Shaping a Minibinder for a Thioredoxin Domain

A surface that mixes charged, polar and nonpolar groups poses a chemical problem: a binder must cover it without burying polar atoms that have no partner. The site considered here, on a thioredoxin domain-containing protein from Pseudomonadota, is such a surface, formed mostly by loops with some strand and helix.

Target sequence: MKRRHFLAAAGVAALVPFHAMAAEFVEYEPGVIEAALNDGKTVFVDYSATWCGTCKRQERVINALRSADPTYDSAMTFVKVDWDTYKTHEVAVFRDIPRRSTLIVLRGEEELGRVVAGTSESQIKALMDKGL

The starting design is an 87-residue minibinder that meets the target through helices 2 and 3 and the loop between them.

Starting sequence: MSLVERLSAEAVELFMRLARAALARDPSESYYDKAFEDSRNDAFDELVAKLEDNGLEDAELHLAVFKRFHRRVKRRYRRYVRELAAQ

Structure prediction before any mutation:
């Protein structure tokens, strides 16, 4: 009796959004961004350090948005560039990345937007939406 | 003075406090670039937090503010480092 009652609640789950599909960030290695762009993908790039509180706040916002709307993962590849490793490499220098906590969206040969140090949902969503 | 100008000026002074403290702890010339970058980034994080608290959440605004802030703190820092070298 009680087990069938709990199983009948499964009808409520029929409207559950598909949250489990939010992917981790692809860890940057030289060539990863270029390959994705050449394959026609839009790339969201997160310049981040593991010790960086602002970076962690940004990443919480990004991942919450990805979990709530799977369109973001369908539309773009999310790449994390370790700032401590790559801040002097061409991936940062040639793109004029001024600091950790910088987020950019790339398509083809264009940068569609960037956020520098901002952590608000509205600002980060506006950037991610440019990739759609 | 606009709100953005006032908050930016406060962040420049915060930068100077952070930079002086950093160089007091480690006055090595090899630390100068890291001391600058850490102090600039910490002061700018505070500036952005205050801009966001006041409803100023536009990324284009933040980018423009960062570019001006960076120039101002770089100029102040170069002057301060020269003054240290003259002591």
């Amino acid at each position: 009796m009680k087990r069938r009652h709990f199983l009948a609640a499964a009808g409520v789950a029929a409207l559950v959004p598909f949250h489990a599909m939010a992917a981790e960030f692809v860890e940057y290695e030289p060539g990863v961004i270029e390959a994705a762009l050449n394959d026609g993908k839009t790339v969201f790039v997160d310049y981040s350090a593991t010790w960086c509180g602002t970076c962690k706040r940004q990443e919480r916002v990004i991942n919450a948005l990805r979990s709530a709307d799977p369109t973001y993962d369908s539309a773009m590849t999310f790449v994390k560039v370790d700032w401590d490793t790559y801040k002097t490499h061409e991936v940062a220098v040639f793109r004029d990345i001024p600091r950790r906590s910088t987020l950019i969206v790339l398509r083809g040969e264009e940068e569609l937007g960037r956020v520098v140090a901002g952590t608000s949902e509205s600002q980060i969503k506006a950037l991610m939406d440019k990739g759609l | 003075m606009s709100l953005v100008e006032r908050l930016s000026a406060e962040a420049v002074e915060l930068f100077m406090r952070l930079a002086r403290a950093a160089l007091a702890r480690d006055p090595s010339e090899s630390y100068y670039d890291k001391a600058f970058e850490d102090s600039r980034n910490d002061a700018f994080d505070e500036l952005v937090a205050k801009l966001e608290d006041n409803g100023l959440e536009d990324a284009e605004l933040h980018l423009a503010v960062f570019k001006r802030f960076h120039r101002r703190v770089k100029r102040r820092y170069r002057r301060y480092v020269r003054e240290l070298a003259a002591q």

All structures and effects on binding described here come from computation, not experiment. Each step makes one binder mutation in the current lead, the best design so far, and is judged against it.

Step 1. L63E places a carboxylate on helix 3, where the leucine rests against target R114. Introduce it and the result is a predicted decline in binding. The glutamate still lies against R114 but forms no salt bridge, so it probably gives up nonpolar contact for little return.

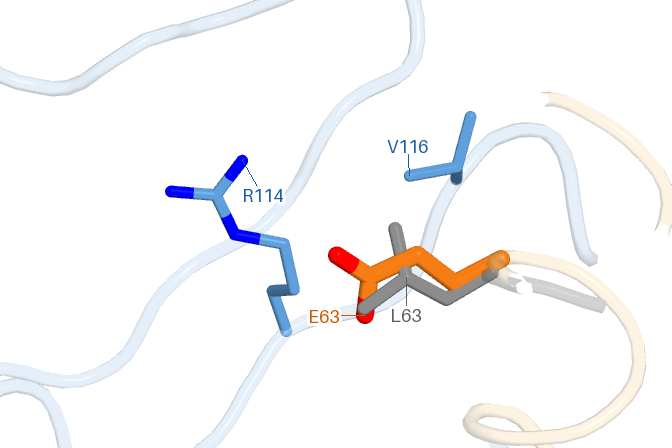
L63E beside target R114 and V116, with the old side chain gray, the new one orange and target residues blue. In every panel, a dashed line is a polar contact in that particular model; the text follows the consensus of the predictions, so the two can differ.

Step 2. F44V shrinks a helix 2 side chain that contacts target A117. The prediction is that it reduces binding. The valine touches target R99 instead, while binder F66 loses R99 and binder D45 gains a salt bridge to target R100. These new contacts apparently cannot replace what the ring supplies.

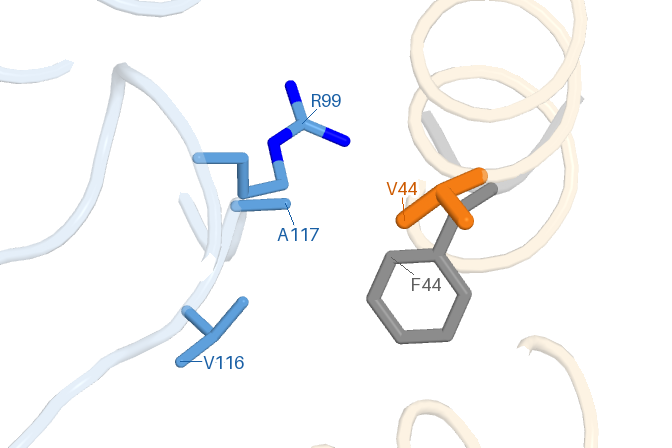
F44V with target R99, V116 and A117.

Step 3. N41R replaces a helix 2 asparagine lying against target R99 and R100. The predicted affinity trails that of the current lead by a wide margin. No reliable bound arrangement emerges, plausibly because a long, positive side chain is repelled by the target's arginines.

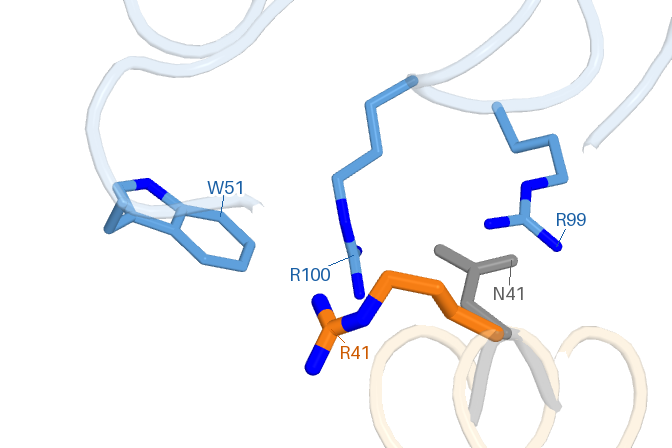
N41R laid onto the earlier design's pose, with target W51, R99 and R100.

Step 4. D45T alters a helix 2 aspartate that hydrogen-bonds to target T54 and forms a salt bridge with target R99. Modelled binding deteriorates sharply, and the binder cannot be placed with confidence. Threonine can form hydrogen bonds but is neutral, so the lost charge pairing is a likely cause.

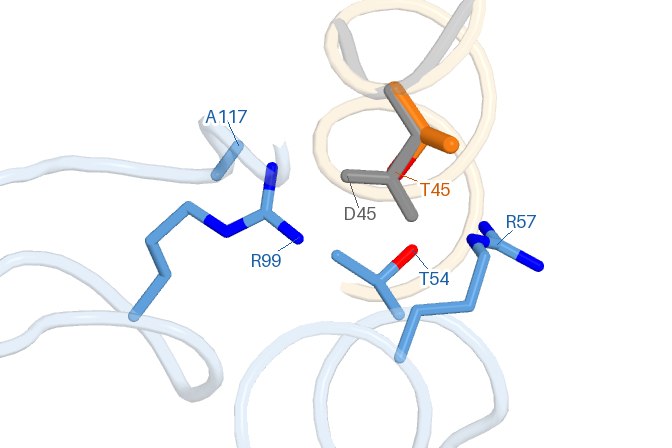
D45T laid onto the earlier design's pose, with target T54, R57, R99 and A117.

Step 5. L63G removes the side chain that meets target R114. This variant is predicted to lose much of its affinity, and its position on the target becomes uncertain. Glycine offers almost no packing surface and may also loosen helix 3.

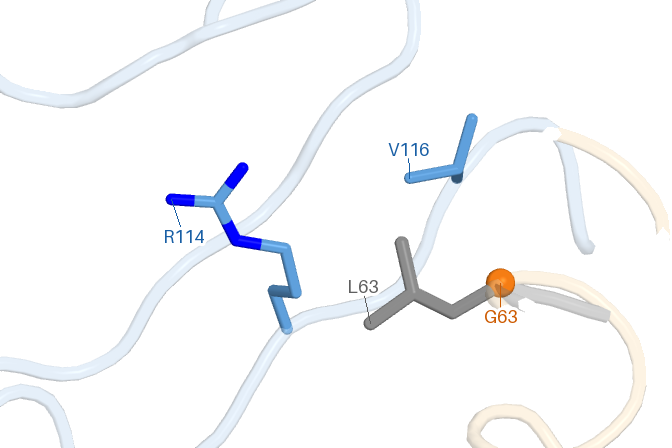
L63G laid onto the earlier design's pose, with target R114 and V116.

Step 6. R40P replaces a helix 2 arginine that hydrogen-bonds to the backbone of target P98. Introduce the proline and computed binding falls steeply, leaving no dependable complex. Proline cannot donate that hydrogen bond and tends to distort helices, and either effect could be responsible.

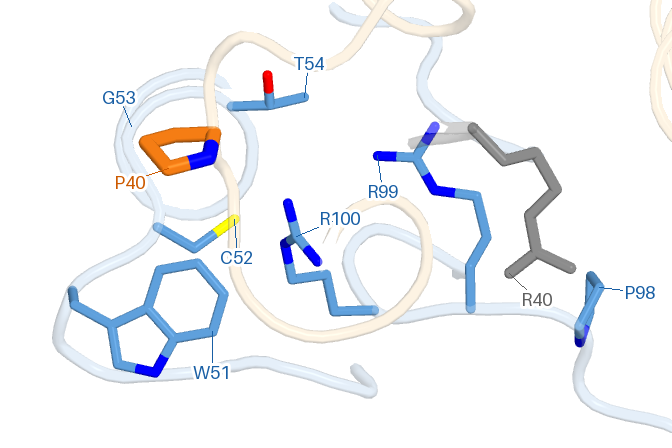
R40P laid onto the earlier design's pose, with target residues including W51, P98, R99 and R100.

Step 7. F66I exchanges a helix 3 ring, which lies against target P98, R99 and V116, for a branched aliphatic group. The predicted verdict is weaker binding. Isoleucine keeps P98 and V116 but misses R99, suggesting that reach and shape matter here as well as hydrophobicity.

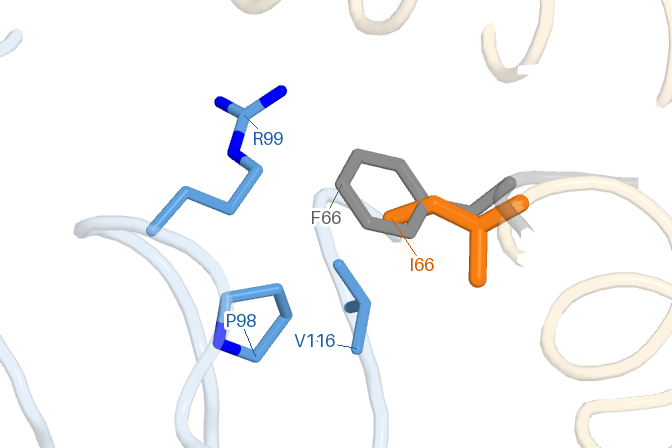
F66I with target P98, R99 and V116.

Step 8. V73T swaps a methyl for a hydroxyl at a helix 3 position with no persistent target contact. The expected affinity roughly equals that of the current lead. Threonine also stays clear of the target, which probably explains the tolerance, although binder E52 loses a hydrogen bond to target T119. The mutation is not kept.

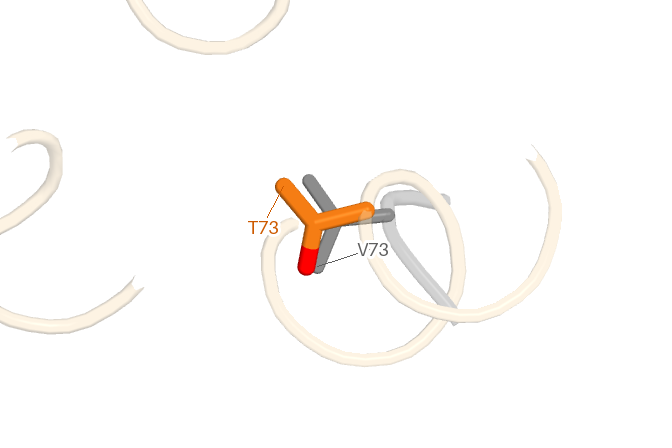
V73T, with no target residue close enough to be drawn.

Step 9. F66D puts a short acid in place of the ring that contacts target P98, R99 and V116. Predicted binding deteriorates greatly, with no trustworthy placement of the binder. Despite the nearby arginine, a charge is probably costly against the nonpolar proline and valine.

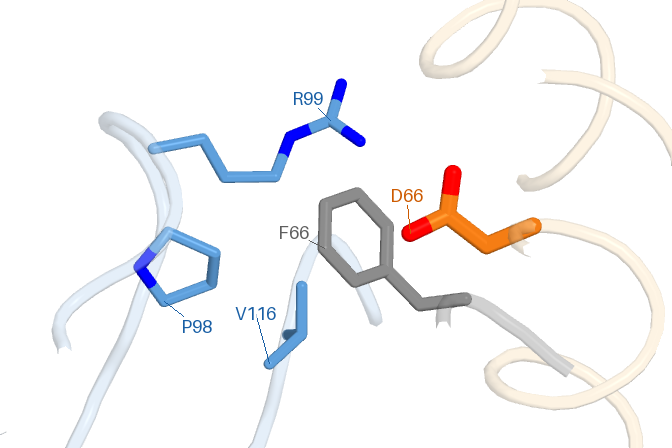
F66D with target P98, R99 and V116.

Step 10. A59H enlarges a helix 3 residue that sits against target Q123. The variant suffers a large loss of computed affinity. Its bound structure is too uncertain to interpret, but an imidazole ring may not fit where a methyl group does. The starting design remains the current lead.

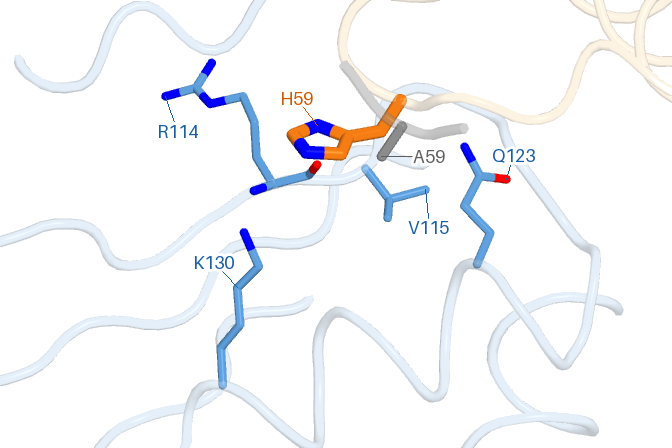
A59H with target R114, V115, Q123 and K130.

Step 11. L63W substitutes an indole ring for the leucine touching target R114. Introduce it and what follows is a predicted improvement in binding. Tryptophan keeps R114 and extends to target D96, P98 and V116. This broader coverage seems to outweigh losses elsewhere: binder E52 gives up hydrogen bonds to target T119 and Q123, and binder F66 parts from target R99. The variant becomes the current lead.

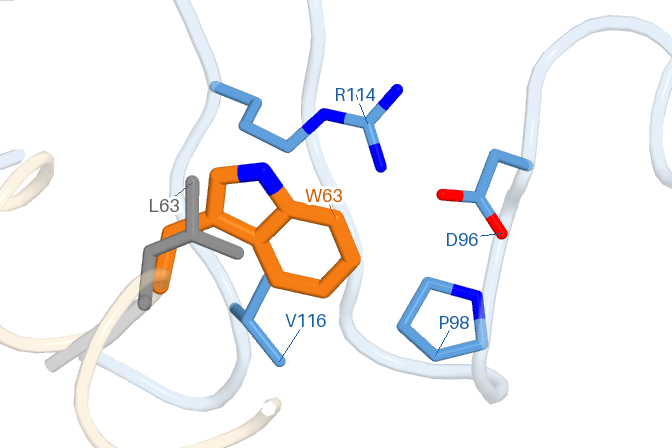
L63W with target D96, P98, R114 and V116.

Step 12. D45P replaces the aspartate that engages target T54 and R99. The calculation calls this a severe reduction in binding and finds no convincing complex. As with threonine, the carboxylate is gone, and proline may additionally bend helix 2.

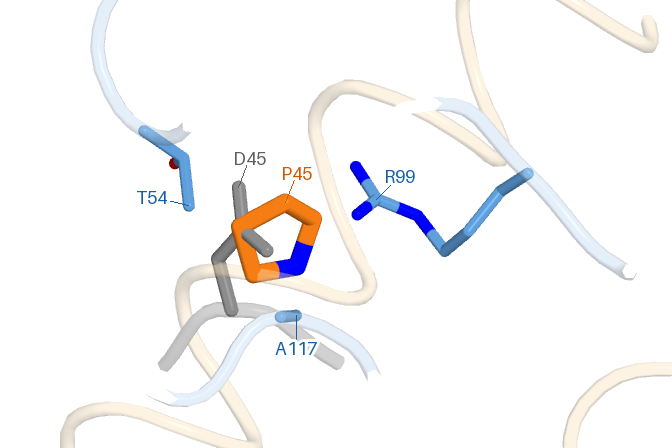
D45P with target T54, R99 and A117.

Step 13. E52I changes a helix 2 glutamate that, in the current lead, only grazes target G118, T119, S120 and Q123. The affinity predicted for it exceeds that of the current lead. Isoleucine settles against S120, while binder A59 loses contact with Q123. A plausible reading is that a poorly partnered charge is costly to strip of water, whereas a nonpolar group packs without that penalty. E52I is carried forward with L63W.

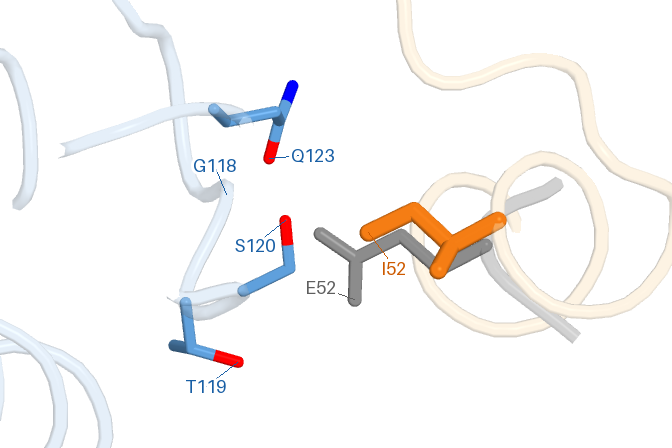
E52I with target G118, T119, S120 and Q123.

Step 14. N41D turns an amide into a carboxylate at a residue that contacts target R99 and R100 and has a backbone hydrogen bond with R99. Modelled binding improves. Aspartate retains these contacts and adds salt bridges to both arginines, while binder D42 pairs with R100 and binder F66 regains R99. The benefit likely comes from adding complementary charge with almost no change in shape. N41D joins the current lead.

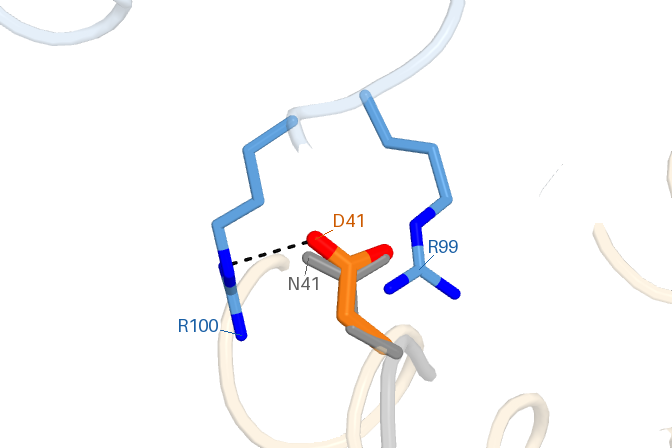
N41D with target R99 and R100.

Step 15. D41E lengthens by one methylene the acid that bridges target R99 and R100. This variant is predicted to lose affinity. Glutamate still touches both arginines, but the salt bridges and backbone hydrogen bond disappear, as does the bridge from binder D42 to R100. The charge apparently needs to sit at aspartate's distance from the helix, and D41 stays.

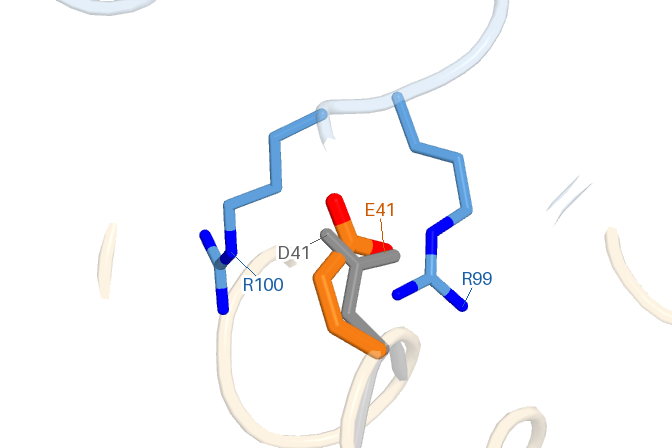
D41E with target R99 and R100.

Step 16. E57D shortens a loop residue that hydrogen-bonds to target S122 and has a backbone hydrogen bond with target Q123. Introduce it and there is no appreciable shift in predicted binding. Aspartate hydrogen-bonds to target S120 and Q123, perhaps compensating as binder D42 loses its bridge to target R100 and binder V48 leaves target A117. The current lead keeps E57.

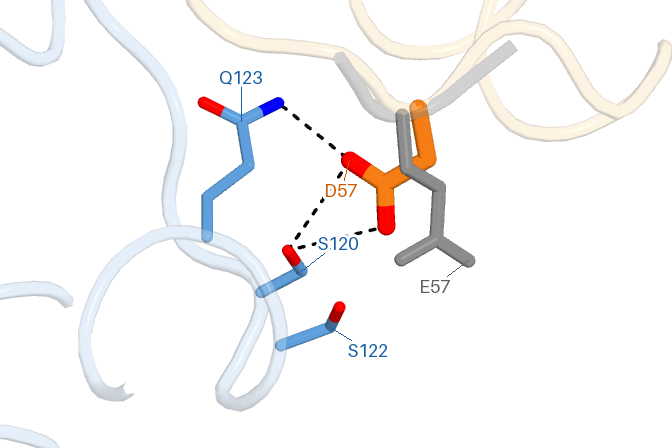
E57D with target S120, S122 and Q123.

Step 17. W63D sets a small acid in place of the ring spanning target D96, P98, R114 and V116. The prediction is much weaker binding. The binder docks differently, and the aspartate has no lasting target contact. Lost packing, possibly with repulsion from D96, would explain this and agrees with the glutamate and glycine results at this position.

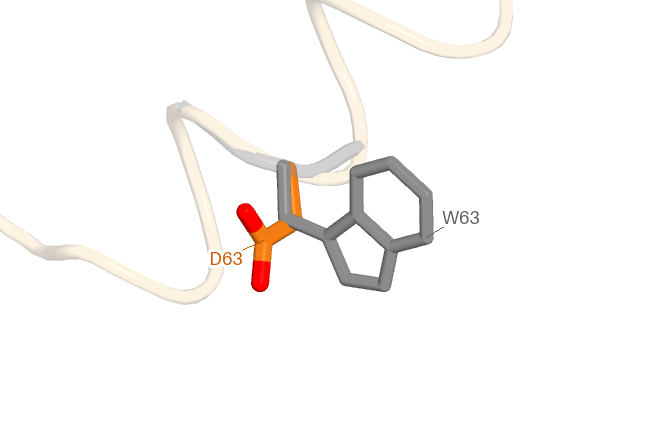
W63D with the old binder laid onto the new pose and no target residue close enough to be drawn.

The best design overall is that of step 14, which carries N41D, E52I and L63W and is predicted to bind far better than the starting design, with a confidently modelled interface.

Final sequence: MSLVERLSAEAVELFMRLARAALARDPSESYYDKAFEDSRDDAFDELVAKLIDNGLEDAELHWAVFKRFHRRVKRRYRRYVRELAAQ

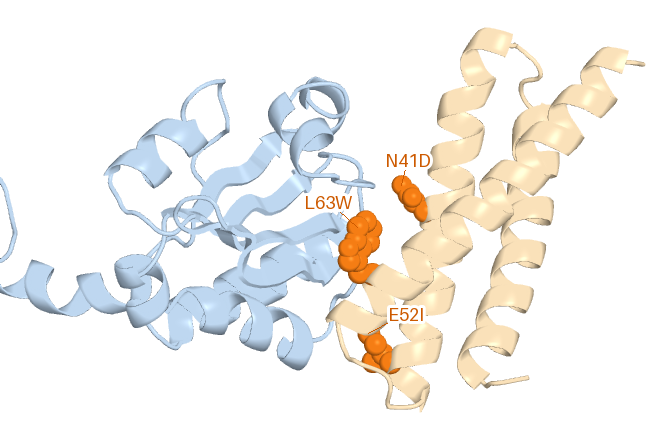
The final complex, with the target pale blue, the binder pale orange and the side chains changed by N41D, E52I and L63W as orange spheres.

Against this target, the predictions favor an acidic face on helix 2 opposite the basic loop residues. Aspartate suits binder position 41, bridging target R99 and R100, and position 45, engaging target T54 and R99. In the final model, binder D38 and D42 also pair with target R100, and binder E37 with target K87, although no mutation tests them. Binder R40 supplies a hydrogen bond to the backbone of target P98.

Beside these charges, the predictions favor broad aromatic side chains: tryptophan at binder position 63 and phenylalanine at 66 over target P98 and V116, and phenylalanine at 44 against target A117. Nonpolar isoleucine suits position 52, small alanine suits 59, and either acid serves at 57. They disfavor acids or smaller side chains at 63 and 66, valine at 44, positive charge or a longer acid at 41, loss of the carboxylate at 45, a bulky ring at 59, and proline within helix 2.